# A helical minibinder against a rhodanese domain protein

The starting design was an 86-residue helical minibinder that laid its first two helices across a rhodanese domain-containing protein from Calditrichota. Nothing was measured at the bench: every structure was predicted, and every effect was judged from a computed assessment of the interface.

Target sequence: MQTRDVLTEKRLWELEEMVAEISPEELKRKMDEGEIFHLVEVSNQNDYNSGHLPGALFIPMSKLIDEANKRFQKFEQIVIYTVESNSSAGLFAVRKLQRDGFSNVMWLKEGKAGWKNAGYPLESEKIETETSDS

Starting binder: QLEKIKEEFEFDKENAIYFVYKSMKQNGDEKLTEYQMKELAGMFDFDEEEIVKKMNEINELPTIEEKLKAFRKLIEELLKEKLKQQ

Here is the predicted structure of the unmutated complex.
């Protein structure tokens, strides 16, 4: 157990070193300065609808490669995030894109949870009727 | 063709195993949560009801070592089943 746990952690660390990370603060700065990049939430529809980072596109993992090839050029900057902080689903998403030839992919490792913890706002897909309070 | 299929299988297996390991460590060597089980299902397009059922059974094993061994076996089974289904 102890030796296998150490080897698994070392391998996970090595995988994370192969992936560029971006902090919530740096991502916020890029947004505020109007830098051009694609922001992608890899999650499910309910997670996305209940709140997502400003300007994020929703792409489920099962469609990630197909949608990325339809929407993005290989050289364009793409920032990937998931719901939970430090979920290796985000790492997996970045690695899938890299293997498919996308050369400028970054991981918001802190995820949607870390964005909220940093105090930054979310967008939601709620649709209010004209009879609703606003 | 076959070589690409083997490479994709090993890639998926490696990442699924790392997902489970990391998730359990984040939970203090405790059970995977239902959200994490569904996240894993979405990552590899596994059937959500099947994975939640089987992972709940594995969550009842007494040690993290036994859980991880069972998760590895389950992951291999599910990935092999996906290959057979074309």
């Amino acid at each position: 157990m102890q030796t296998r746990d150490v080897l698994t952690e070392k391998r996970l660390w090595e995988l994370e070193e192969m992936v560029a990370e971006i902090s919530p603060e740096e991502l916020k700065r890029k947004m505020d300065e109007g830098e051009i990049f694609h922001l992608v939430e890899v999650s499910n529809q309910n997670d996305y609808n209940s709140g997502h980072l400003p300007g994020a596109l929703f792409i489920p993992m099962s469609k990630l490669i197909d949608e990325a090839n339809k929407r993005f050029q290989k050289f364009e900057q793409i920032v990937i995030y998931t719901v939970e902080s430090n979920s290796s689903a985000g790492l997996f998403a970045v690695r899938k894109l890299q293997r498919d030839g996308f050369s400028n992919v970054m991981w918001l490792k802190e995820g949607k949870a870390g964005w909220k913890n940093a105090g930054y706002p979310l967008e939601s897909e709620k649709i209010e009727t004209e009879t609703s309070d606003s | 063709q076959l070589e690409k299929i083997k490479e994709e299988f090993e890639f998926d297996k490696e990442n699924a195993i790392y997902f489970v390991y990391k998730s359990m460590k984040q939970n203090g060597d405790e059970k995977l949560t239902e959200y994490q089980m569904k996240e894993l299902a979405g990552m590899f397009d596994f059937d959500e009801e099947e994975i939640v059922k089987k992972m709940n059974e594995i969550n009842e094993l007494p040690t993290i070592e036994e859980k991880l061994k069972a998760f590895r076996k389950l992951i291999e089974e599910l990935l092999k089943e996906k290959l057979k289904q074309q």

The binder's first helix ran from target Arg99, past Phe92, toward Leu12 and Glu16. Its second helix covered the target loop around Glu84, reached Asp47, and approached Phe92 as well. Each mutant was built on, and compared with, the best design so far, called the template.

## The first helix and its neighbors

Changing glutamate 7 to aspartate and tyrosine 21 to phenylalanine left predicted affinity about level, and the template was kept. Binder Asp7 made a backbone hydrogen bond with target Arg99. Without its hydroxyl, residue 21 lost hydrogen bonds to target Asp5 and Glu9 but still lay against Thr8 and Glu9, suggesting those bonds were dispensable or compensated.

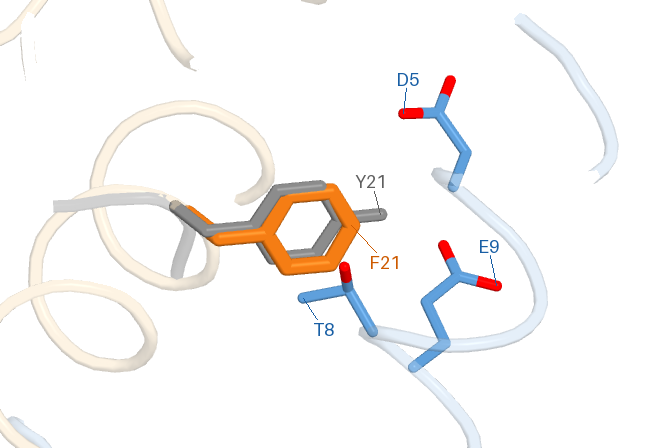
Tyrosine 21 to phenylalanine, with the old side chain gray, the new one orange, and target Asp5, Thr8 and Glu9 blue. In every panel, a dashed line is a polar contact in that particular model; the text goes by what most predictions agree on, which may be fewer bonds.

The mutant carrying phenylalanine 11 to tyrosine and leucine 83 to alanine came out ahead in the prediction and became the template. Binder Phe11 had touched target Phe92, Arg95, Lys96 and Arg99, whereas Tyr11 kept only Arg99. The binder shifted, losing hydrogen bonds to target Glu9 and Asn86, and its residue 83 made no lasting contact in either form. These contacts did not explain the gain or assign it to either mutation.

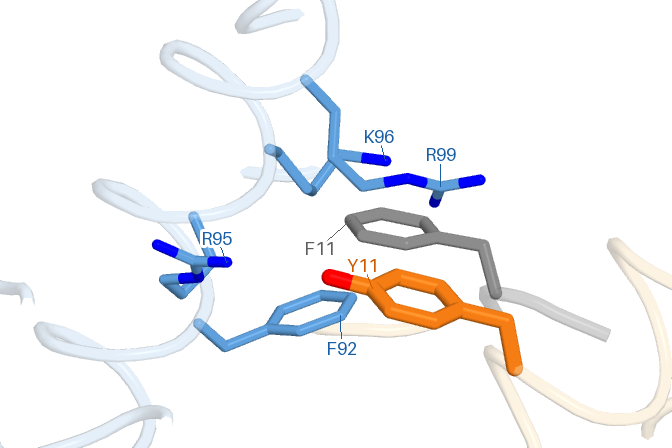
Phenylalanine 11 to tyrosine, beside target Phe92, Arg95, Lys96 and Arg99.

Returning tyrosine 11 to phenylalanine while changing glutamine 36 to aspartate gave a far poorer predicted binder. The phenylalanine recovered its old contacts, but the pose moved, and binder Tyr35 lost target Asp47 and Val83 while binder Phe19 left target Ala89. Binder Gln36 had grazed target Glu84, so an acid there may have been repelled, although that mutation was never tested alone.

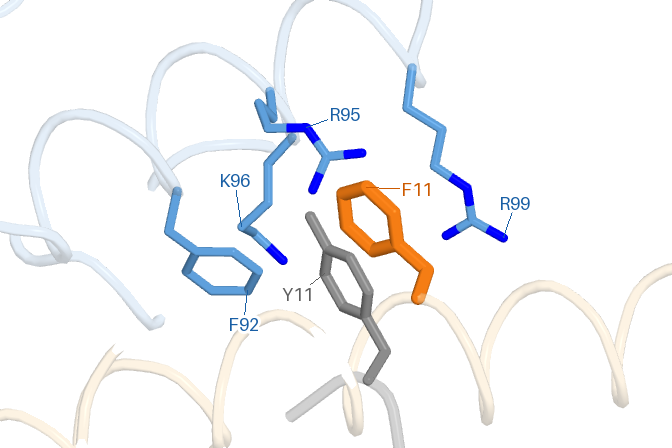
Tyrosine 11 to phenylalanine, with target Phe92, Arg95, Lys96 and Arg99.

Lysine 22 to arginine, paired with glutamine 36 to arginine, was strongly disfavored by the calculation. Binder residue 22 traded a salt bridge with target Glu16 for hydrogen bonds to Asn86 and Ser88, and binder Arg36 formed a salt bridge with target Glu84. In the shifted pose, however, binder Tyr35 came off target Val83 and Glu84, and binder Glu39 lost its hydrogen bond to target Ser87. The new polar contacts apparently did not repay the unseating of the second helix.

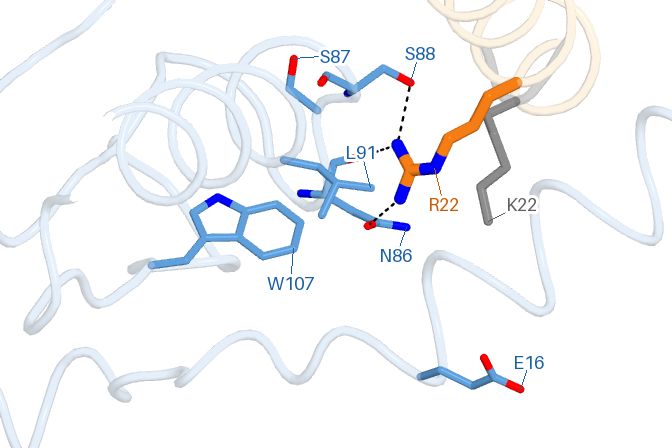
Lysine 22 to arginine, near target Glu16, Asn86 and Ser88.

## Around target Phe92 and Ala89

With aspartate 12 to asparagine and phenylalanine 44 to valine, predicted affinity was lower. Binder Phe44 had rested against target Phe92 and binder Asp12 had brushed it, but neither replacement kept a steady contact. The pose moved, and binder Met43 lost target Met61. Valine was plausibly too short to replace the ring, though the pairing left the cause open.

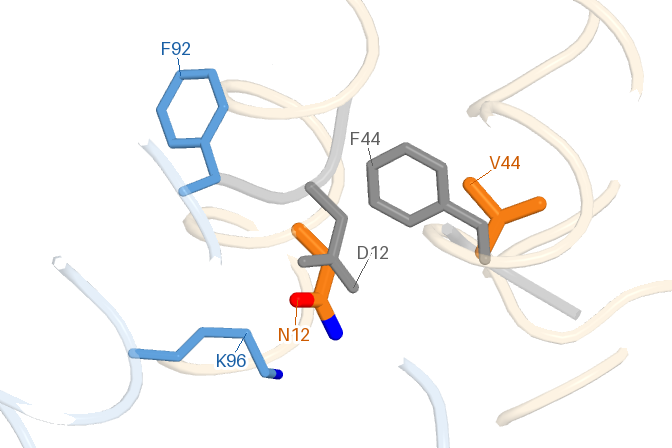
Phenylalanine 44 to valine and aspartate 12 to asparagine, with target Phe92 and Lys96.

Combining tyrosine 18 to phenylalanine with glutamate 39 to leucine put the mutant far behind in the prediction, and it could not be placed reliably on the target. In the template, binder Tyr18 hydrogen-bonded to target Glu16, and binder Glu39 to target Ser87. Neither new side chain could make such a bond, so one or both bonds may have helped orient the helices.

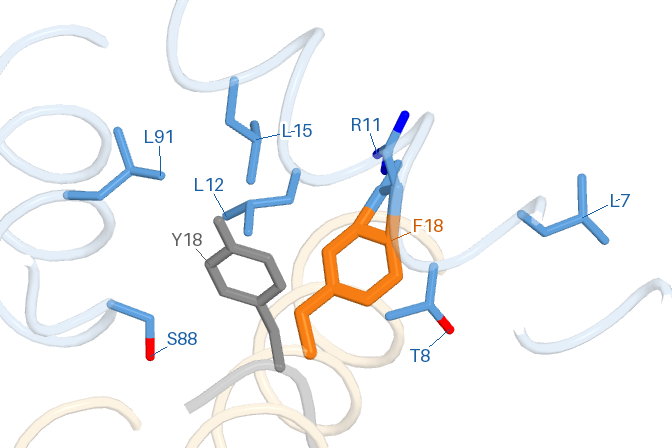
Tyrosine 18 to phenylalanine, near target Arg11, Leu12, Leu15 and Ser88.

Aspartate 45 to leucine, on its own, made predicted affinity much lower. This binder loop residue touched target Ser62 in both forms, but binder Tyr35 lost target Glu84 and binder Glu39 lost its bond to target Ser87. Aspartate often stabilizes turns, and here it may have held the second helix in position.

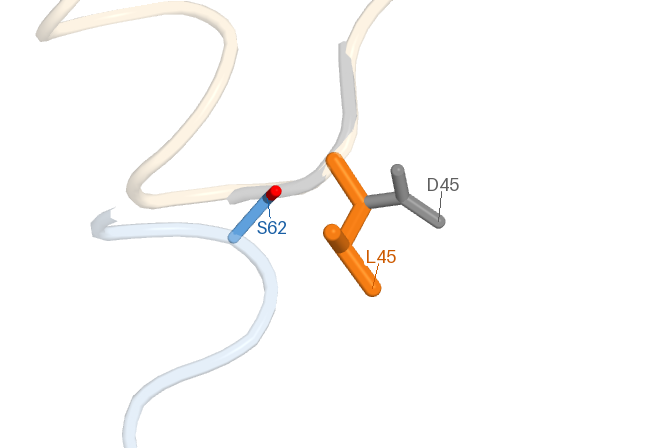
Aspartate 45 to leucine beside target Ser62, with the old binder laid onto the new pose.

The calculation strongly disfavored asparagine 15 to leucine together with lysine 22 to glutamine. Binder Asn15 had lain against target Phe92, and binder Lys22 had paired with target Glu16. Losing that charge pair may have mattered, but the mutant had no dependable placement from which to judge either mutation.

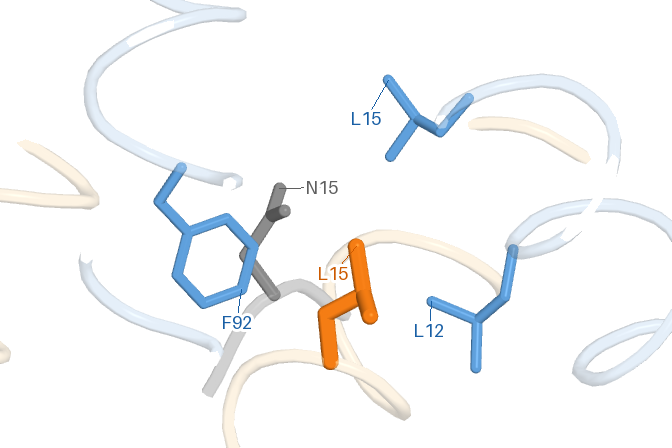
Asparagine 15 to leucine, with target Leu12, Leu15 and Phe92.

Asparagine 15 to phenylalanine alone produced a much poorer predicted binder. The ring kept target Phe92 and added Ser88 and Leu91, while binder Glu39 lost contact with target Ala89. A hydrophobic side chain looked suited to this patch, but in this template its bulk may have disturbed the neighboring helix.

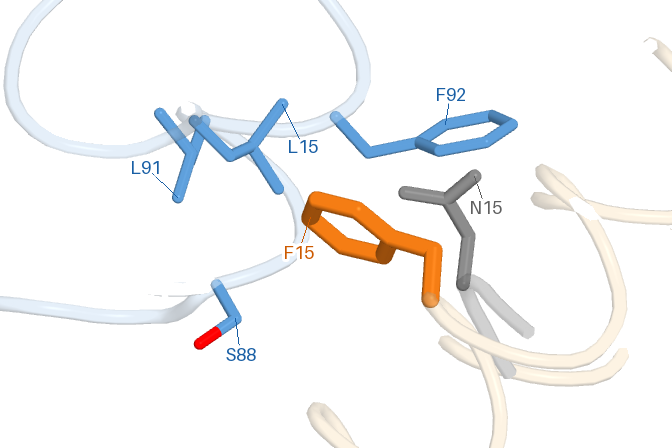
Asparagine 15 to phenylalanine, among target Leu15, Ser88, Leu91 and Phe92.

Phenylalanine 19 to tyrosine gave higher predicted affinity and was carried into the template. Both rings sat against target Ala89, and no new hydrogen bond appeared, so the contacts offered no explanation. The hydroxyl may simply have suited the polar surroundings of target Ser87 and Ser88.

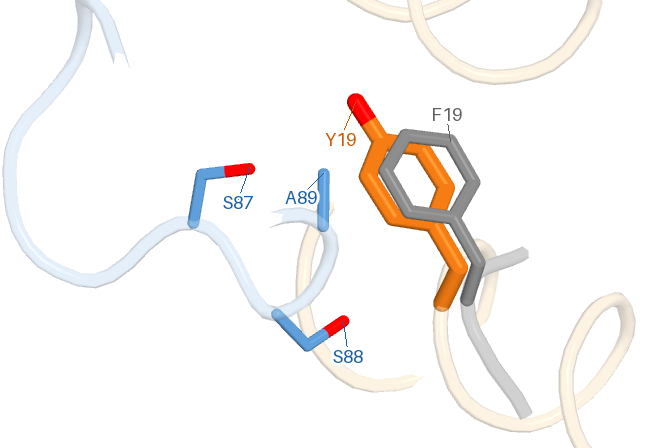
Phenylalanine 19 to tyrosine, next to target Ser87, Ser88 and Ala89.

## The edges at target Asp47 and Arg99

The tyrosine 35 to isoleucine mutant came out far behind in the prediction, with no trustworthy binding mode. Binder Tyr35 had hydrogen-bonded to target Asp47 while lying against Asp47, Val83 and Glu84. Short, branched isoleucine offered neither the reach nor the hydroxyl, which suggested that the tyrosine served as an anchor.

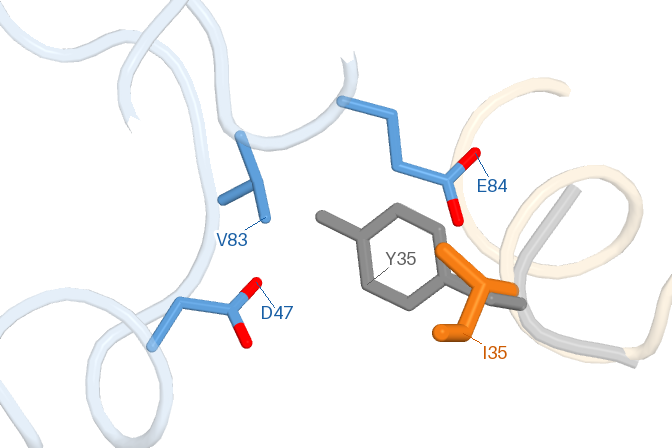
Tyrosine 35 to isoleucine, laid onto the template's pose, with target Asp47, Val83 and Glu84.

Changing glutamate 8 to serine and glutamine 26 to methionine left predicted affinity far lower. Binder residue 8 lost its salt bridge with target Arg99. Binder Gln26 had hydrogen-bonded to the backbone of target Asn86, whereas methionine only skimmed Ser85 and Asn86. Polar ties at both ends of the first helix went together, so their costs could not be separated.

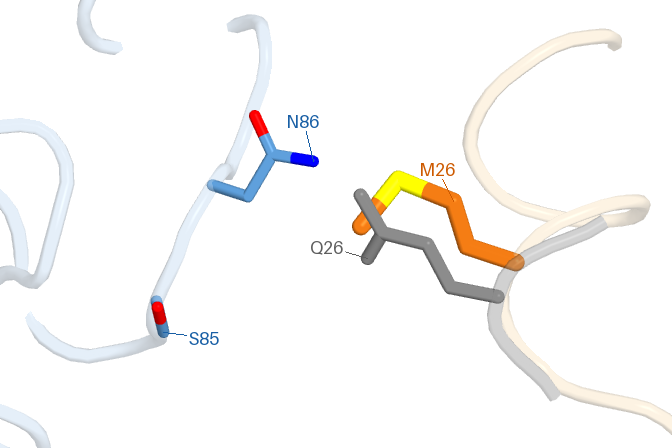
Glutamine 26 to methionine, beside target Ser85 and Asn86.

## The face from target Leu91 to Arg99

Aspartate 12 to asparagine with asparagine 15 to phenylalanine was favored by the calculation, and both entered the template. Binder residue 12 still only brushed target Phe92, but binder Phe15 nestled against target Leu12, Leu91 and Phe92, and binder Tyr19 gained target Ser88.

The same phenylalanine had fared badly earlier. This time it reached target Leu12, and binder Glu39 kept target Ala89, so the ring seemed better accommodated. Since the binder now carried both Asn12 and Tyr19, either or both could have made the difference.

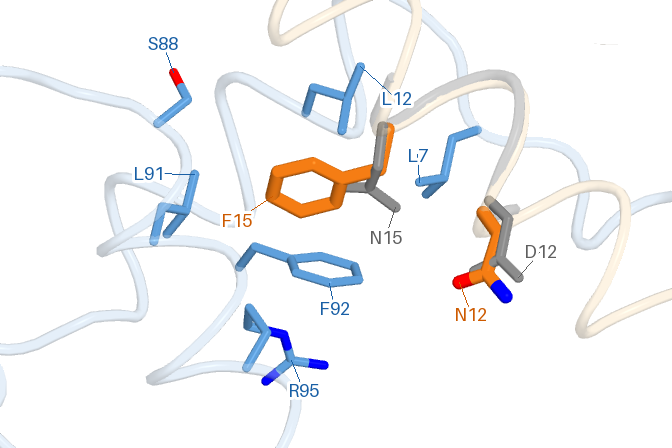
Asparagine 15 to phenylalanine and aspartate 12 to asparagine, near target Leu12, Ser88, Leu91 and Phe92.

Tyrosine 11 to phenylalanine with lysine 13 to arginine came out about even in the prediction and was not kept. Binder Phe11 again spread over target Phe92, Arg95, Lys96 and Arg99, and binder Phe15 gained target Arg95. Binder residue 13 stayed clear of the target. The broader contact brought no evident advantage.

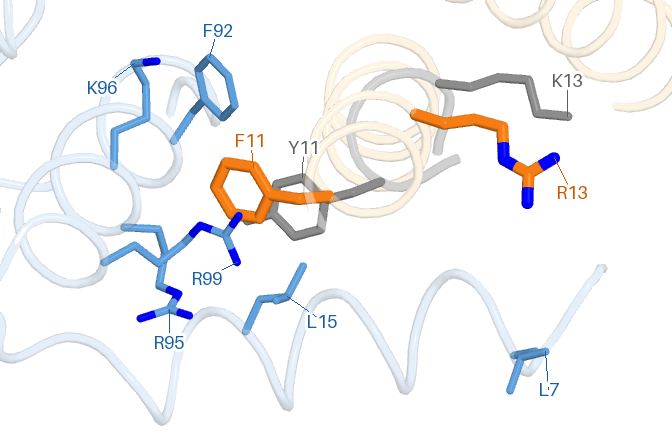
Tyrosine 11 to phenylalanine and lysine 13 to arginine, with target Phe92, Arg95, Lys96 and Arg99.

Phenylalanine 44 to proline made a far poorer predicted binder, whose position on the target was uncertain. Proline removed the aromatic ring that met target Phe92 and, lacking a backbone amide hydrogen, may also have distorted the second helix. Like the valine mutant, it pointed to a need for a large hydrophobic side chain here.

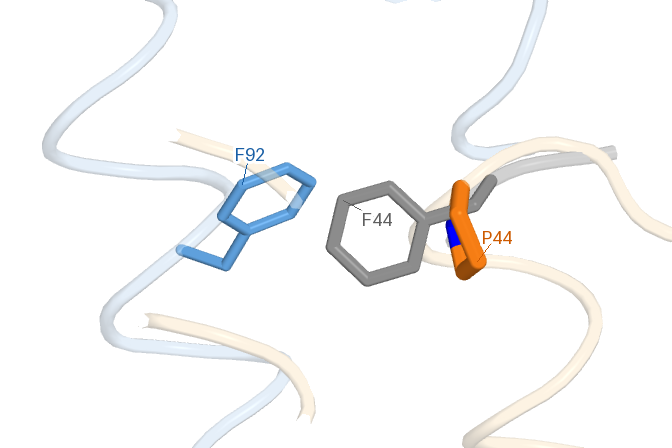
Phenylalanine 44 to proline, laid onto the template's pose beside target Phe92.

With tyrosine 11 to phenylalanine and glutamate 30 to glycine, predicted affinity was essentially unchanged, and the template stood. Binder Phe11 regained its wider contacts, while binder loop residue 30 had no steady partner before or after. Binder Phe15 picked up target Arg95, and binder Tyr21 met target Thr8 and Glu9. Phenylalanine at 11 had now been tolerated twice, casting suspicion on binder Asp36 for the earlier steep drop, although that had been on a different template.

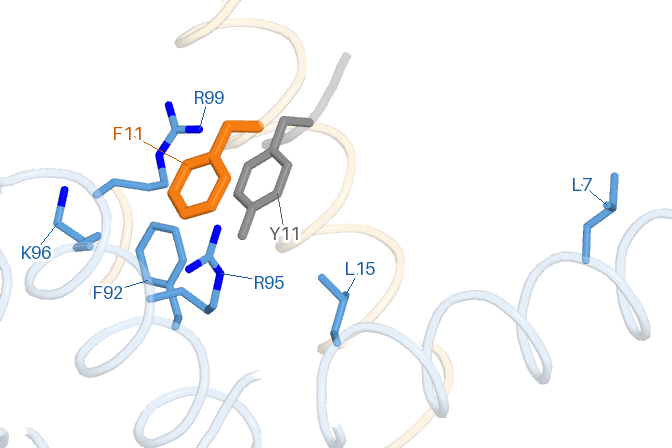
Tyrosine 11 to phenylalanine, facing target Phe92, Arg95, Lys96 and Arg99.

## The whole interface

The best design carried phenylalanine 11 to tyrosine, aspartate 12 to asparagine, asparagine 15 to phenylalanine, phenylalanine 19 to tyrosine and leucine 83 to alanine. It was a far better predicted binder than the start, with a confidently modelled interface.

Final binder: QLEKIKEEFEYNKEFAIYYVYKSMKQNGDEKLTEYQMKELAGMFDFDEEEIVKKMNEINELPTIEEKLKAFRKLIEELLKEKAKQQ

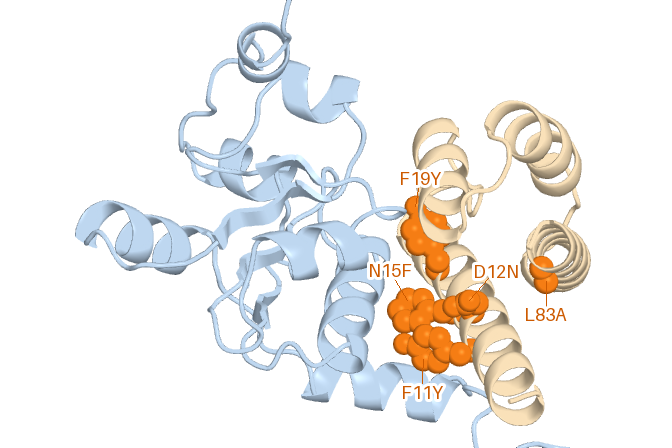
The final complex, with the target pale blue, the binder pale orange, and side chains that differ from the start as orange spheres.

The predictions favored large hydrophobic side chains around target Phe92, supplied by binder Phe15, Met43 and Phe44, with Phe15 succeeding only alongside Asn12 and Tyr19. Around that center they favored tyrosines: binder Tyr19 against target Ser88 and Ala89, and binder Tyr35 bonded to target Asp47. Binder position 11 accepted either tyrosine or phenylalanine in the final background.

On the weaker evidence of paired mutations, they also favored keeping the polar links from binder Glu8 to target Arg99, binder Tyr18 to target Glu16, and binder Glu39 to target Ser87, along with the binder's Lys22 and Gln26.

They disfavored isoleucine at binder position 35, removal of the aromatic ring at 44, leucine in place of Asp45, and both mutants with a charge at 36. Added contacts were a poor guide by themselves: mutants that gained them while loosening the second helix's hold on the target came out behind in the prediction.